Researcher: The target is a helicase associated domain-containing protein from the Streptomyces griseus group: MPTPGSKEGGRLPARERAFRRGLAAARSFLEREGHLDVPQRHIEAFDGDHVRLGQWLSNVRRRRSTLSP

The starting minibinder is: MKRVVLEFGDFRATIEPETKLEEIMNMLEEFLRQTRSDGAKTLEELVPILPDVDTKEDLFAFFDFLIEVAKVSGDKKIQEMLEAFKEALKKVLD

Modeller: All structures and binding outcomes here are computed predictions, not measurements.

Researcher: Suppose L46N, I49E and L50I were introduced into the binder. What would happen to its binding?

Modeller: It would probably weaken, so the starting design stays. In the binder's second helix, I49 rests against target L57 and V60, L50 grazes V60, and L46 has no steady contact. The variant cannot be placed reliably on the target. A charge facing that hydrophobic patch is a plausible cause, but the three mutations are not separated.

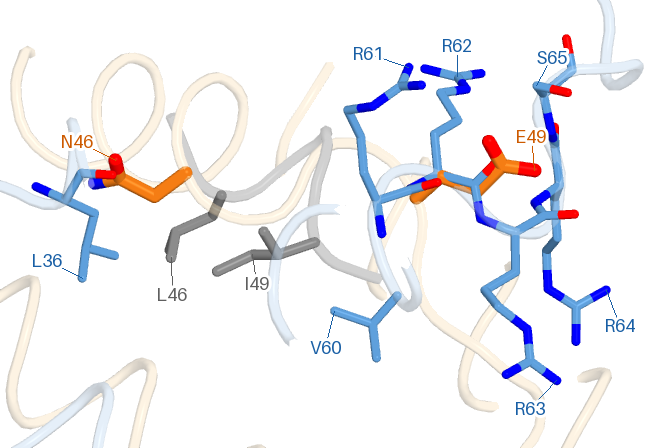
Binder I49E and L46N overlaid on the earlier pose near target L36, V60 and R61, with old side chains gray, new ones orange and target residues blue. These views use one predicted model apiece and draw its polar contacts as dashes; the text follows the consensus of the predictions, so the two can differ.

Researcher: Before I put D52G on the order sheet, does it hurt binding?

Modeller: No, it is predicted to be essentially neutral, and it is not kept. Binder D52, in the second helix, forms a salt bridge with target R63. Glycine loses this and only brushes target F19, while binder T55 gains a hydrogen bond to target E16, which may compensate.

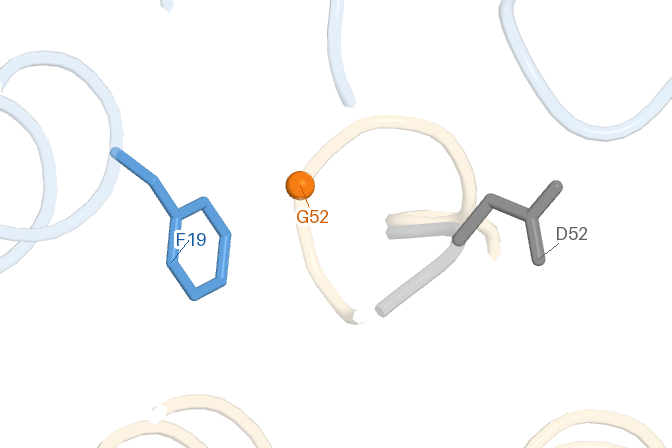
Binder D52G beside target F19, with the old binder overlaid on the new pose.

Researcher: What does D54E do to binding?

Modeller: Predicted binding holds steady, so D54 stays. This binder loop residue hardly reaches target R15. The longer glutamate makes a salt bridge with it but also approaches the negative charge of target E16, so attraction and repulsion may cancel.

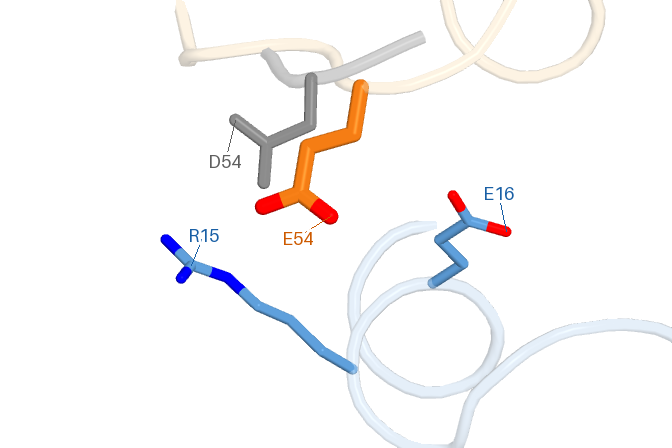
Binder D54E with target R15 and E16.

Researcher: Could E29K give the binder a tighter hold?

Modeller: No, the modelled hold stays similar, and the mutation is dropped. Binder E29, in the first helix, only skims target R64, and lysine finds no steady partner. The position seems too peripheral for a charge reversal to matter much.

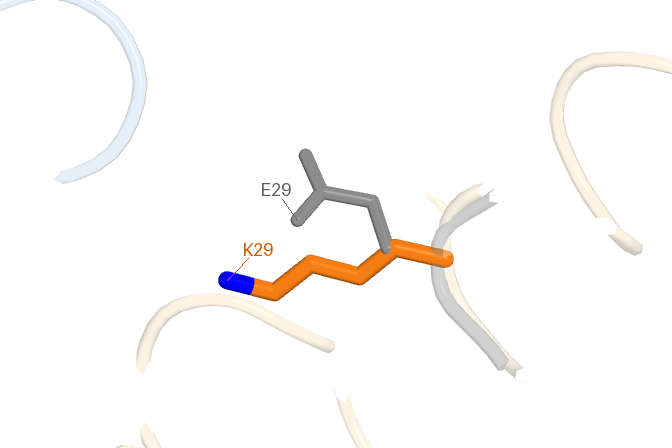
Binder E29K, with the old binder overlaid on the new pose and no target residue close enough to draw.

Researcher: Should F65W be considered a gain-of-binding variant?

Modeller: No, it is predicted to lose binding, so F65 stays. From the binder's third helix, this phenylalanine nestles against target L23, A26, R27 and L36. With tryptophan, no dependable complex emerges. The larger ring may not fit the space.

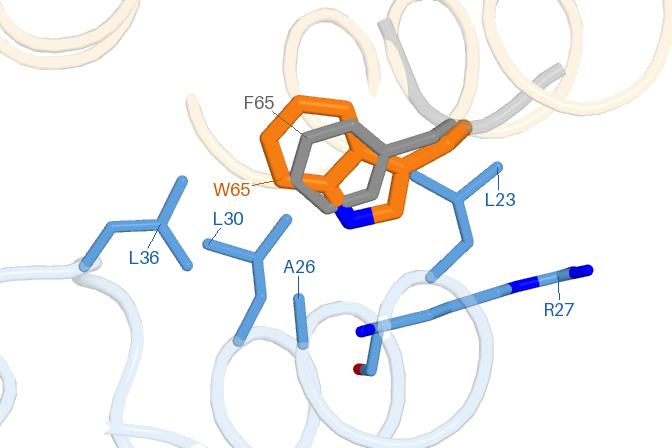
Binder F65W overlaid on the earlier pose among target L23, A26, R27, L30 and L36.

Researcher: Is the variant with E29W, P48D and V53F going to bind worse?

Modeller: Yes, worse by prediction, and the starting design remains the best so far. Binder P48 lies against target R61, binder V53 against target F19, and binder E29 just reaches target R64. The variant's placement is too uncertain to read contacts from. Added charge at 48 or bulk at 53 could disturb the fit, but no single mutation can be blamed.

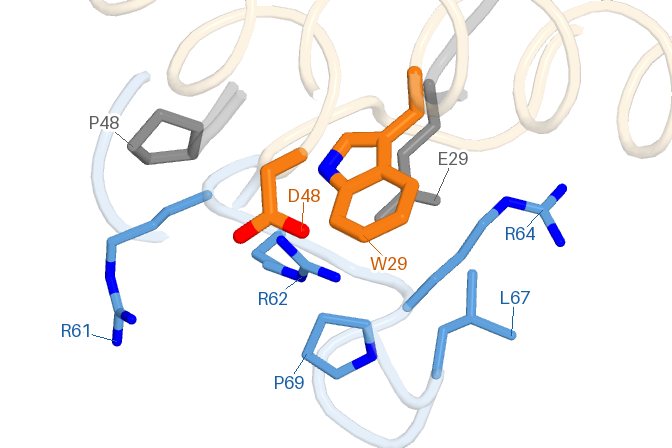
Binder P48D and E29W overlaid on the earlier pose near target R61, R64 and L67.

Researcher: Suppose R33I were introduced. What would happen?

Modeller: Probably little change at all, and it is not carried forward. Binder R33, in the first helix, has no steady target contact. Isoleucine meets target L67, but this hydrophobic contact apparently adds little.

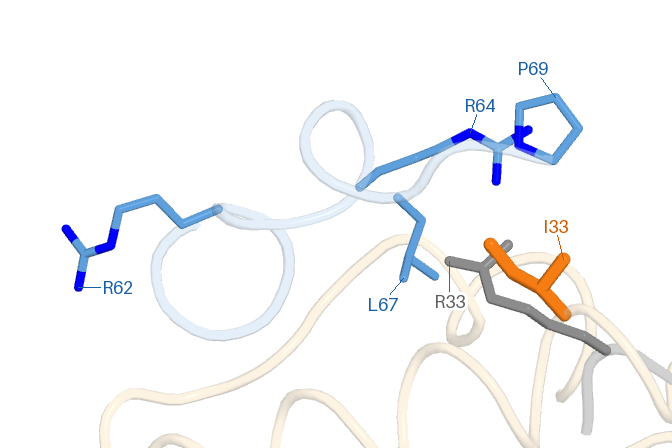
Binder R33I with target R62, R64, L67 and P69.

Researcher: Before I order D58M with E68N, does the pair hurt binding?

Modeller: No, it is predicted to help, and this becomes the best design so far. Both mutations remove an acid from the binder's third helix that sits near a target acid. Binder D58 touches target F19 and bridges to R20, but lies close to E16. Methionine gives up the salt bridge and lies along target R15, E16 and F19. Binder N68 keeps the contact with target R27 and hydrogen bonds to target E31, where E68 faced a like charge. Relief of repulsion is a reasonable explanation, though each mutation's share is unknown.

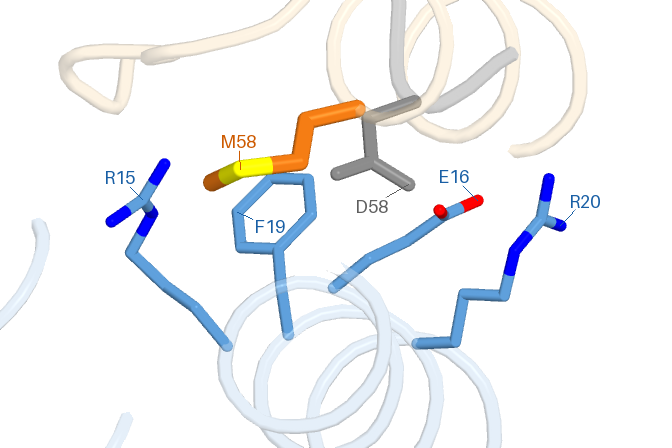
Binder D58M with target R15, E16, F19 and R20.

Researcher: What does adding D52Q do to binding?

Modeller: Nothing notable in the prediction, so D52 stays. In the current design, that aspartate only grazes target R63, and glutamine makes similarly faint contact with target R15, V60 and R63. Little seems to be lost or gained.

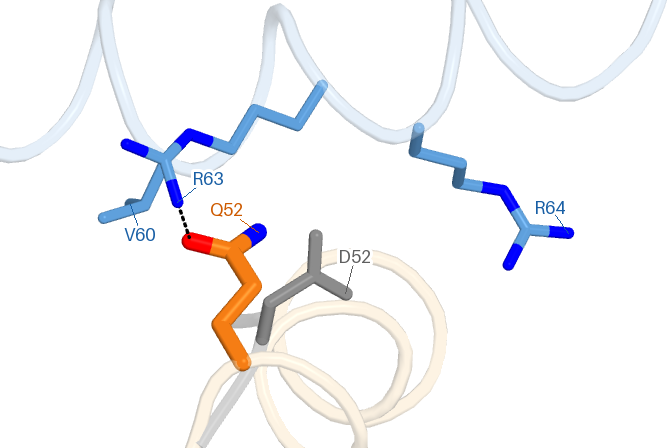
Binder D52Q with target V60, R63 and R64.

Researcher: Could P51N tighten the hold?

Modeller: Yes, a tighter hold is expected, and P51N joins the best design so far. Binder P51, in the second helix, sits against target F19 and V60, whereas asparagine only brushes target V60, R63 and R64. Its neighbours shift, though: binder I49 trades target L57 for F19 and W56, and binder D52 also reaches F19. Replacing the rigid proline may let this stretch settle better against the target's aromatic residues.

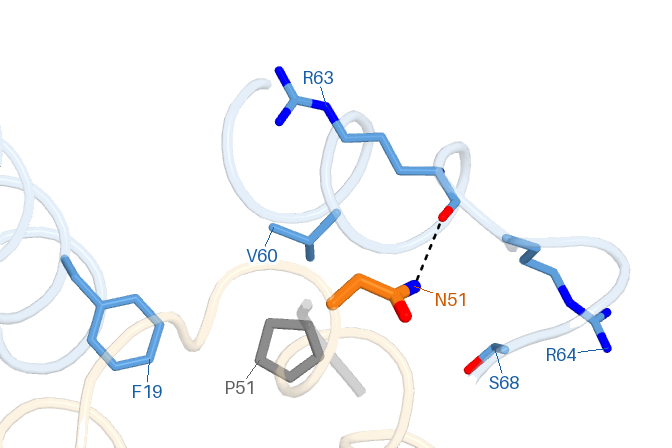
Binder P51N with target F19, V60, R63 and R64.

Researcher: Should F62M with F65L count as a gain-of-binding variant?

Modeller: No, it loses predicted binding, and both phenylalanines stay. Binder F62 leans on target F19, while methionine leaves it and scarcely reaches target L23. Leucine at 65 still meets target L23, A26 and R27, and elsewhere binder P48 loses target R61. The rings may fill this surface better, but either mutation could be responsible.

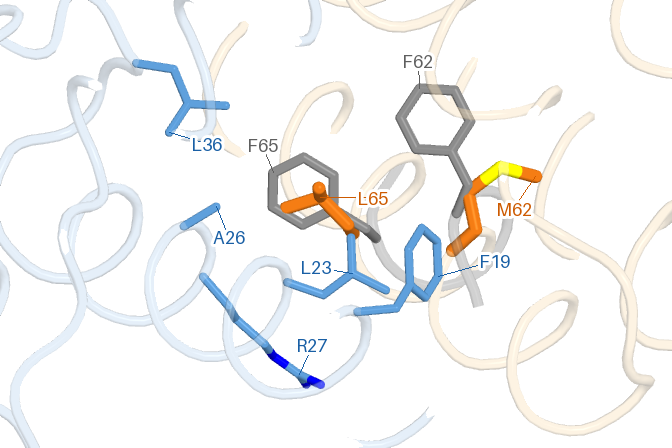
Binder F65L and F62M with target F19, L23, A26, R27 and L36.

Researcher: Is the variant with P48F, M58W and V69I going to bind worse?

Modeller: Yes, it is computed to be far worse, and it is set aside. Beforehand, binder P48 contacts target V60 and R61, binder M58 contacts target E16 and F19, and binder V69 contacts target L30. Afterwards there is no trustworthy arrangement to inspect. All three side chains grow, so crowding is possible, but this design cannot say where.

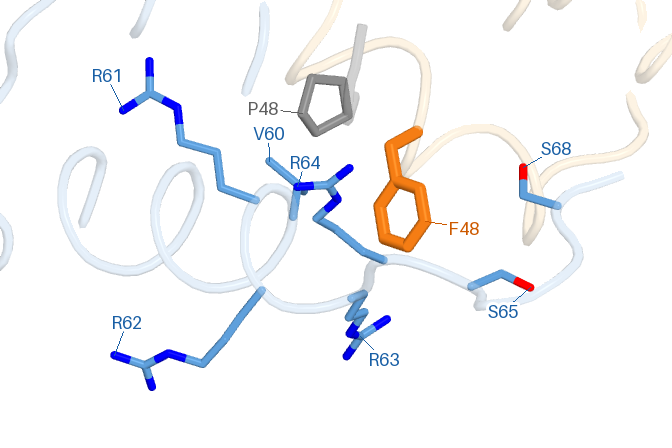
Binder P48F overlaid on the earlier pose near target V60, R61 and R64.

Researcher: Suppose P48F were introduced alone. What would happen to binding?

Modeller: It is predicted to improve, giving a new best design so far. Phenylalanine keeps the contacts with target V60 and R61 and extends to L57, plausibly covering the hydrophobic patch more fully. Binder N51 gains a hydrogen bond to the backbone of target V60, and binder D52 a salt bridge with target R15, although binder I49 loses target W56 and binder N68 its hydrogen bond to target E31. The previous loss therefore probably comes from M58W, V69I or the combination.

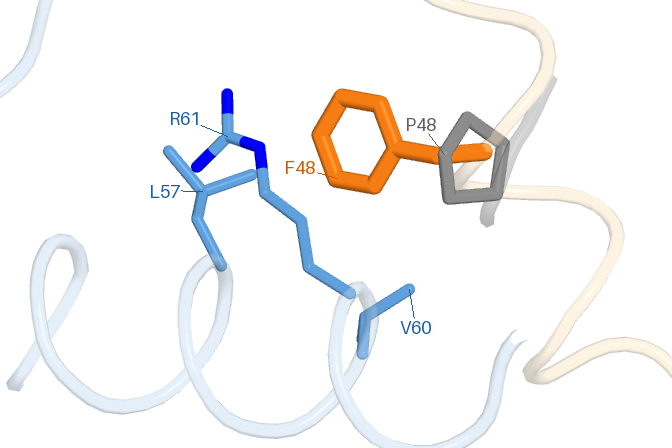
Binder P48F with target L57, V60 and R61.

Researcher: Before N26R goes on the order sheet, does it hurt binding?

Modeller: No, it is modelled as essentially neutral, and it is left out. Binder N26, in the first helix, is at the edge of contact with target L67, and arginine has no steady partner, so little appears to be at stake.

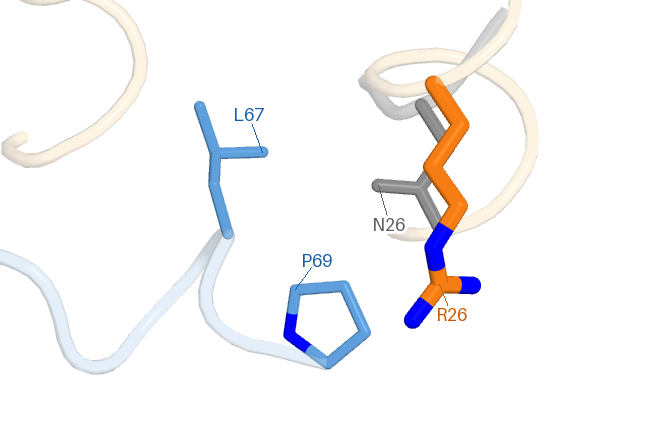
Binder N26R with target L67 and P69.

Researcher: What do I49L, T55S and V69R together do to binding?

Modeller: They strengthen predicted binding, and all three are kept. Binder position 49 moves from target F19 to W56, while loop position 55 has no steady contact either way. Arginine at 69 rests on target L30 as valine did, presumably through its hydrocarbon stem. Binder L46 also reaches L30, and binder N68 regains its hydrogen bond to target E31. The credit belongs to the set.

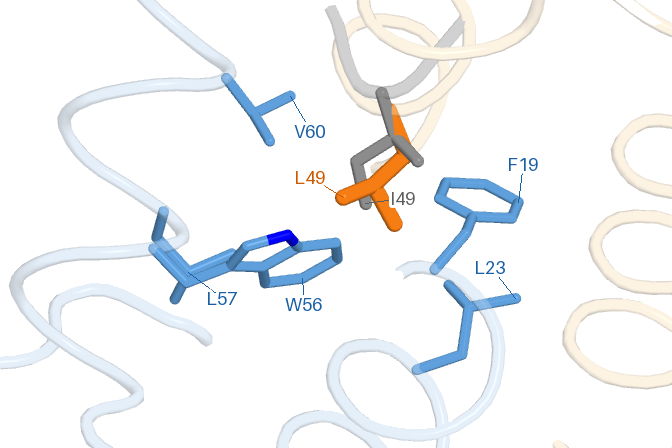
Binder I49L with target F19, L23, W56, L57 and V60.

Researcher: Could F65Y give a tighter hold?

Modeller: No, the predicted hold is far looser, so F65 remains. Phenylalanine fits against target L23, A26 and R27, whereas the tyrosine variant has no convincing placement. Its extra hydroxyl may lack room or a hydrogen-bond partner. Together with the tryptophan result, this suggests a snug, mostly nonpolar site.

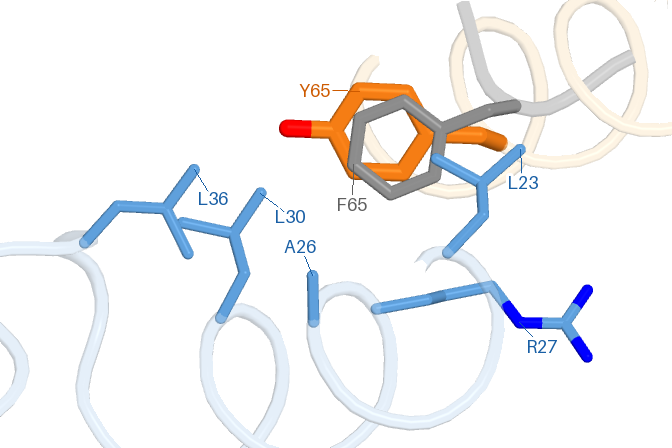
Binder F65Y overlaid on the earlier pose among target L23, A26, R27, L30 and L36.

Researcher: Should T35F be considered a gain-of-binding variant?

Modeller: Yes, it gains binding in the prediction and becomes the best design so far. Neither threonine nor phenylalanine at this position in the binder's first helix touches the target steadily, so the contacts do not explain the gain.

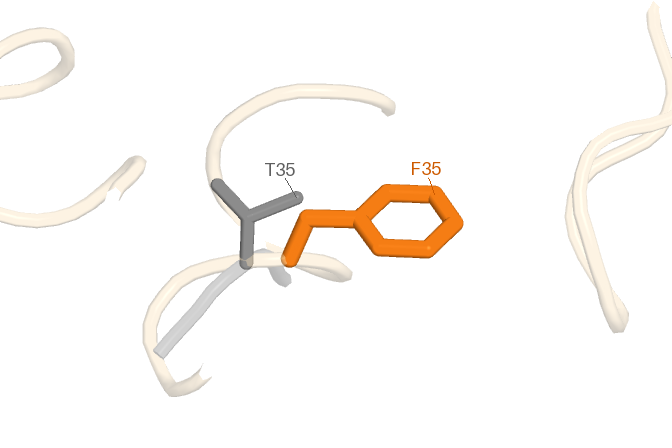
Binder T35F, with no target residue close enough to draw.

Researcher: Is the variant with F48P and L49I going to bind worse?

Modeller: Yes, it is expected to be far worse, and neither reversion is kept. Proline retains target R61 but gives up L57 and V60. Isoleucine at 49 touches target F19 and L57 as well as W56, yet binder N51 no longer rests against target V60, nor binder D52 against target R63. Losing the ring at 48 probably matters, given its benefit alone, though L49I may contribute.

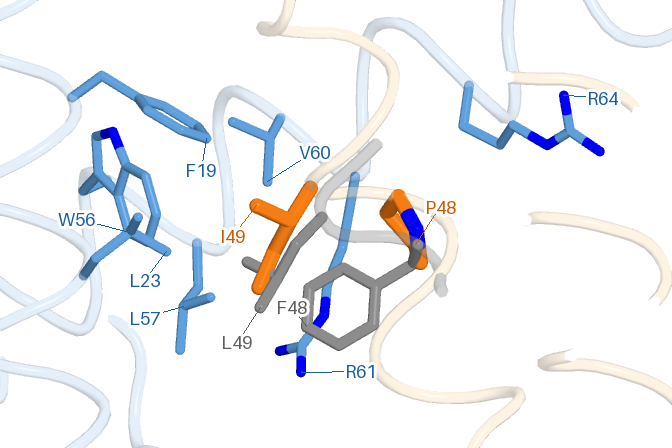
Binder L49I and F48P with target F19, W56, L57, V60 and R61.

Researcher: Which design is best overall?

Modeller: The one carrying T35F, P48F, I49L, P51N, T55S, D58M, E68N and V69R. It is predicted to bind far better than the start, with a confidently modelled interface. Its sequence is: MKRVVLEFGDFRATIEPETKLEEIMNMLEEFLRQFRSDGAKTLEELVFLLNDVDSKEMLFAFFDFLINRAKVSGDKKIQEMLEAFKEALKKVLD

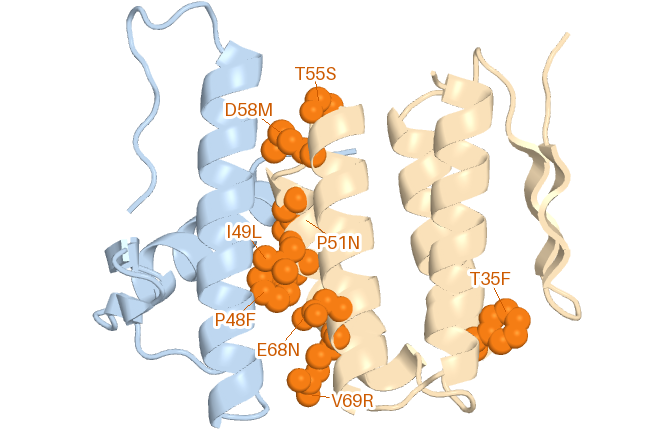
The whole final complex, with the target pale blue, the binder pale orange and side chains that differ from the start as orange spheres.

Researcher: What does this target want from a binder?

Modeller: The predictions favor well-fitted hydrophobic side chains on the binder's second and third helices. Binder F48 covers target L57, V60 and R61, and binder L49 meets target W56. Binder V53, M58 and F62 gather around target F19, while binder F65 fits against target L23, A26 and R27.

Around these, they favor matched polar groups: binder N51 hydrogen bonding to the backbone of target V60, and binder N68 to target E31. Binder D52 forms salt bridges with target R15 and R63, although replacing it is neutral in earlier designs. Binder F35 is favored without an evident interface reason.

They argue against replacing binder F65 with tryptophan or tyrosine. Less directly, since those mutations come in groups, they disfavor acids facing target E16 and E31 or the patch at target L57 and V60. Proline at binder position 48 or 51 does worse than phenylalanine and asparagine respectively, and the single mutations at the peripheral positions 26, 29 and 33 bring no predicted benefit.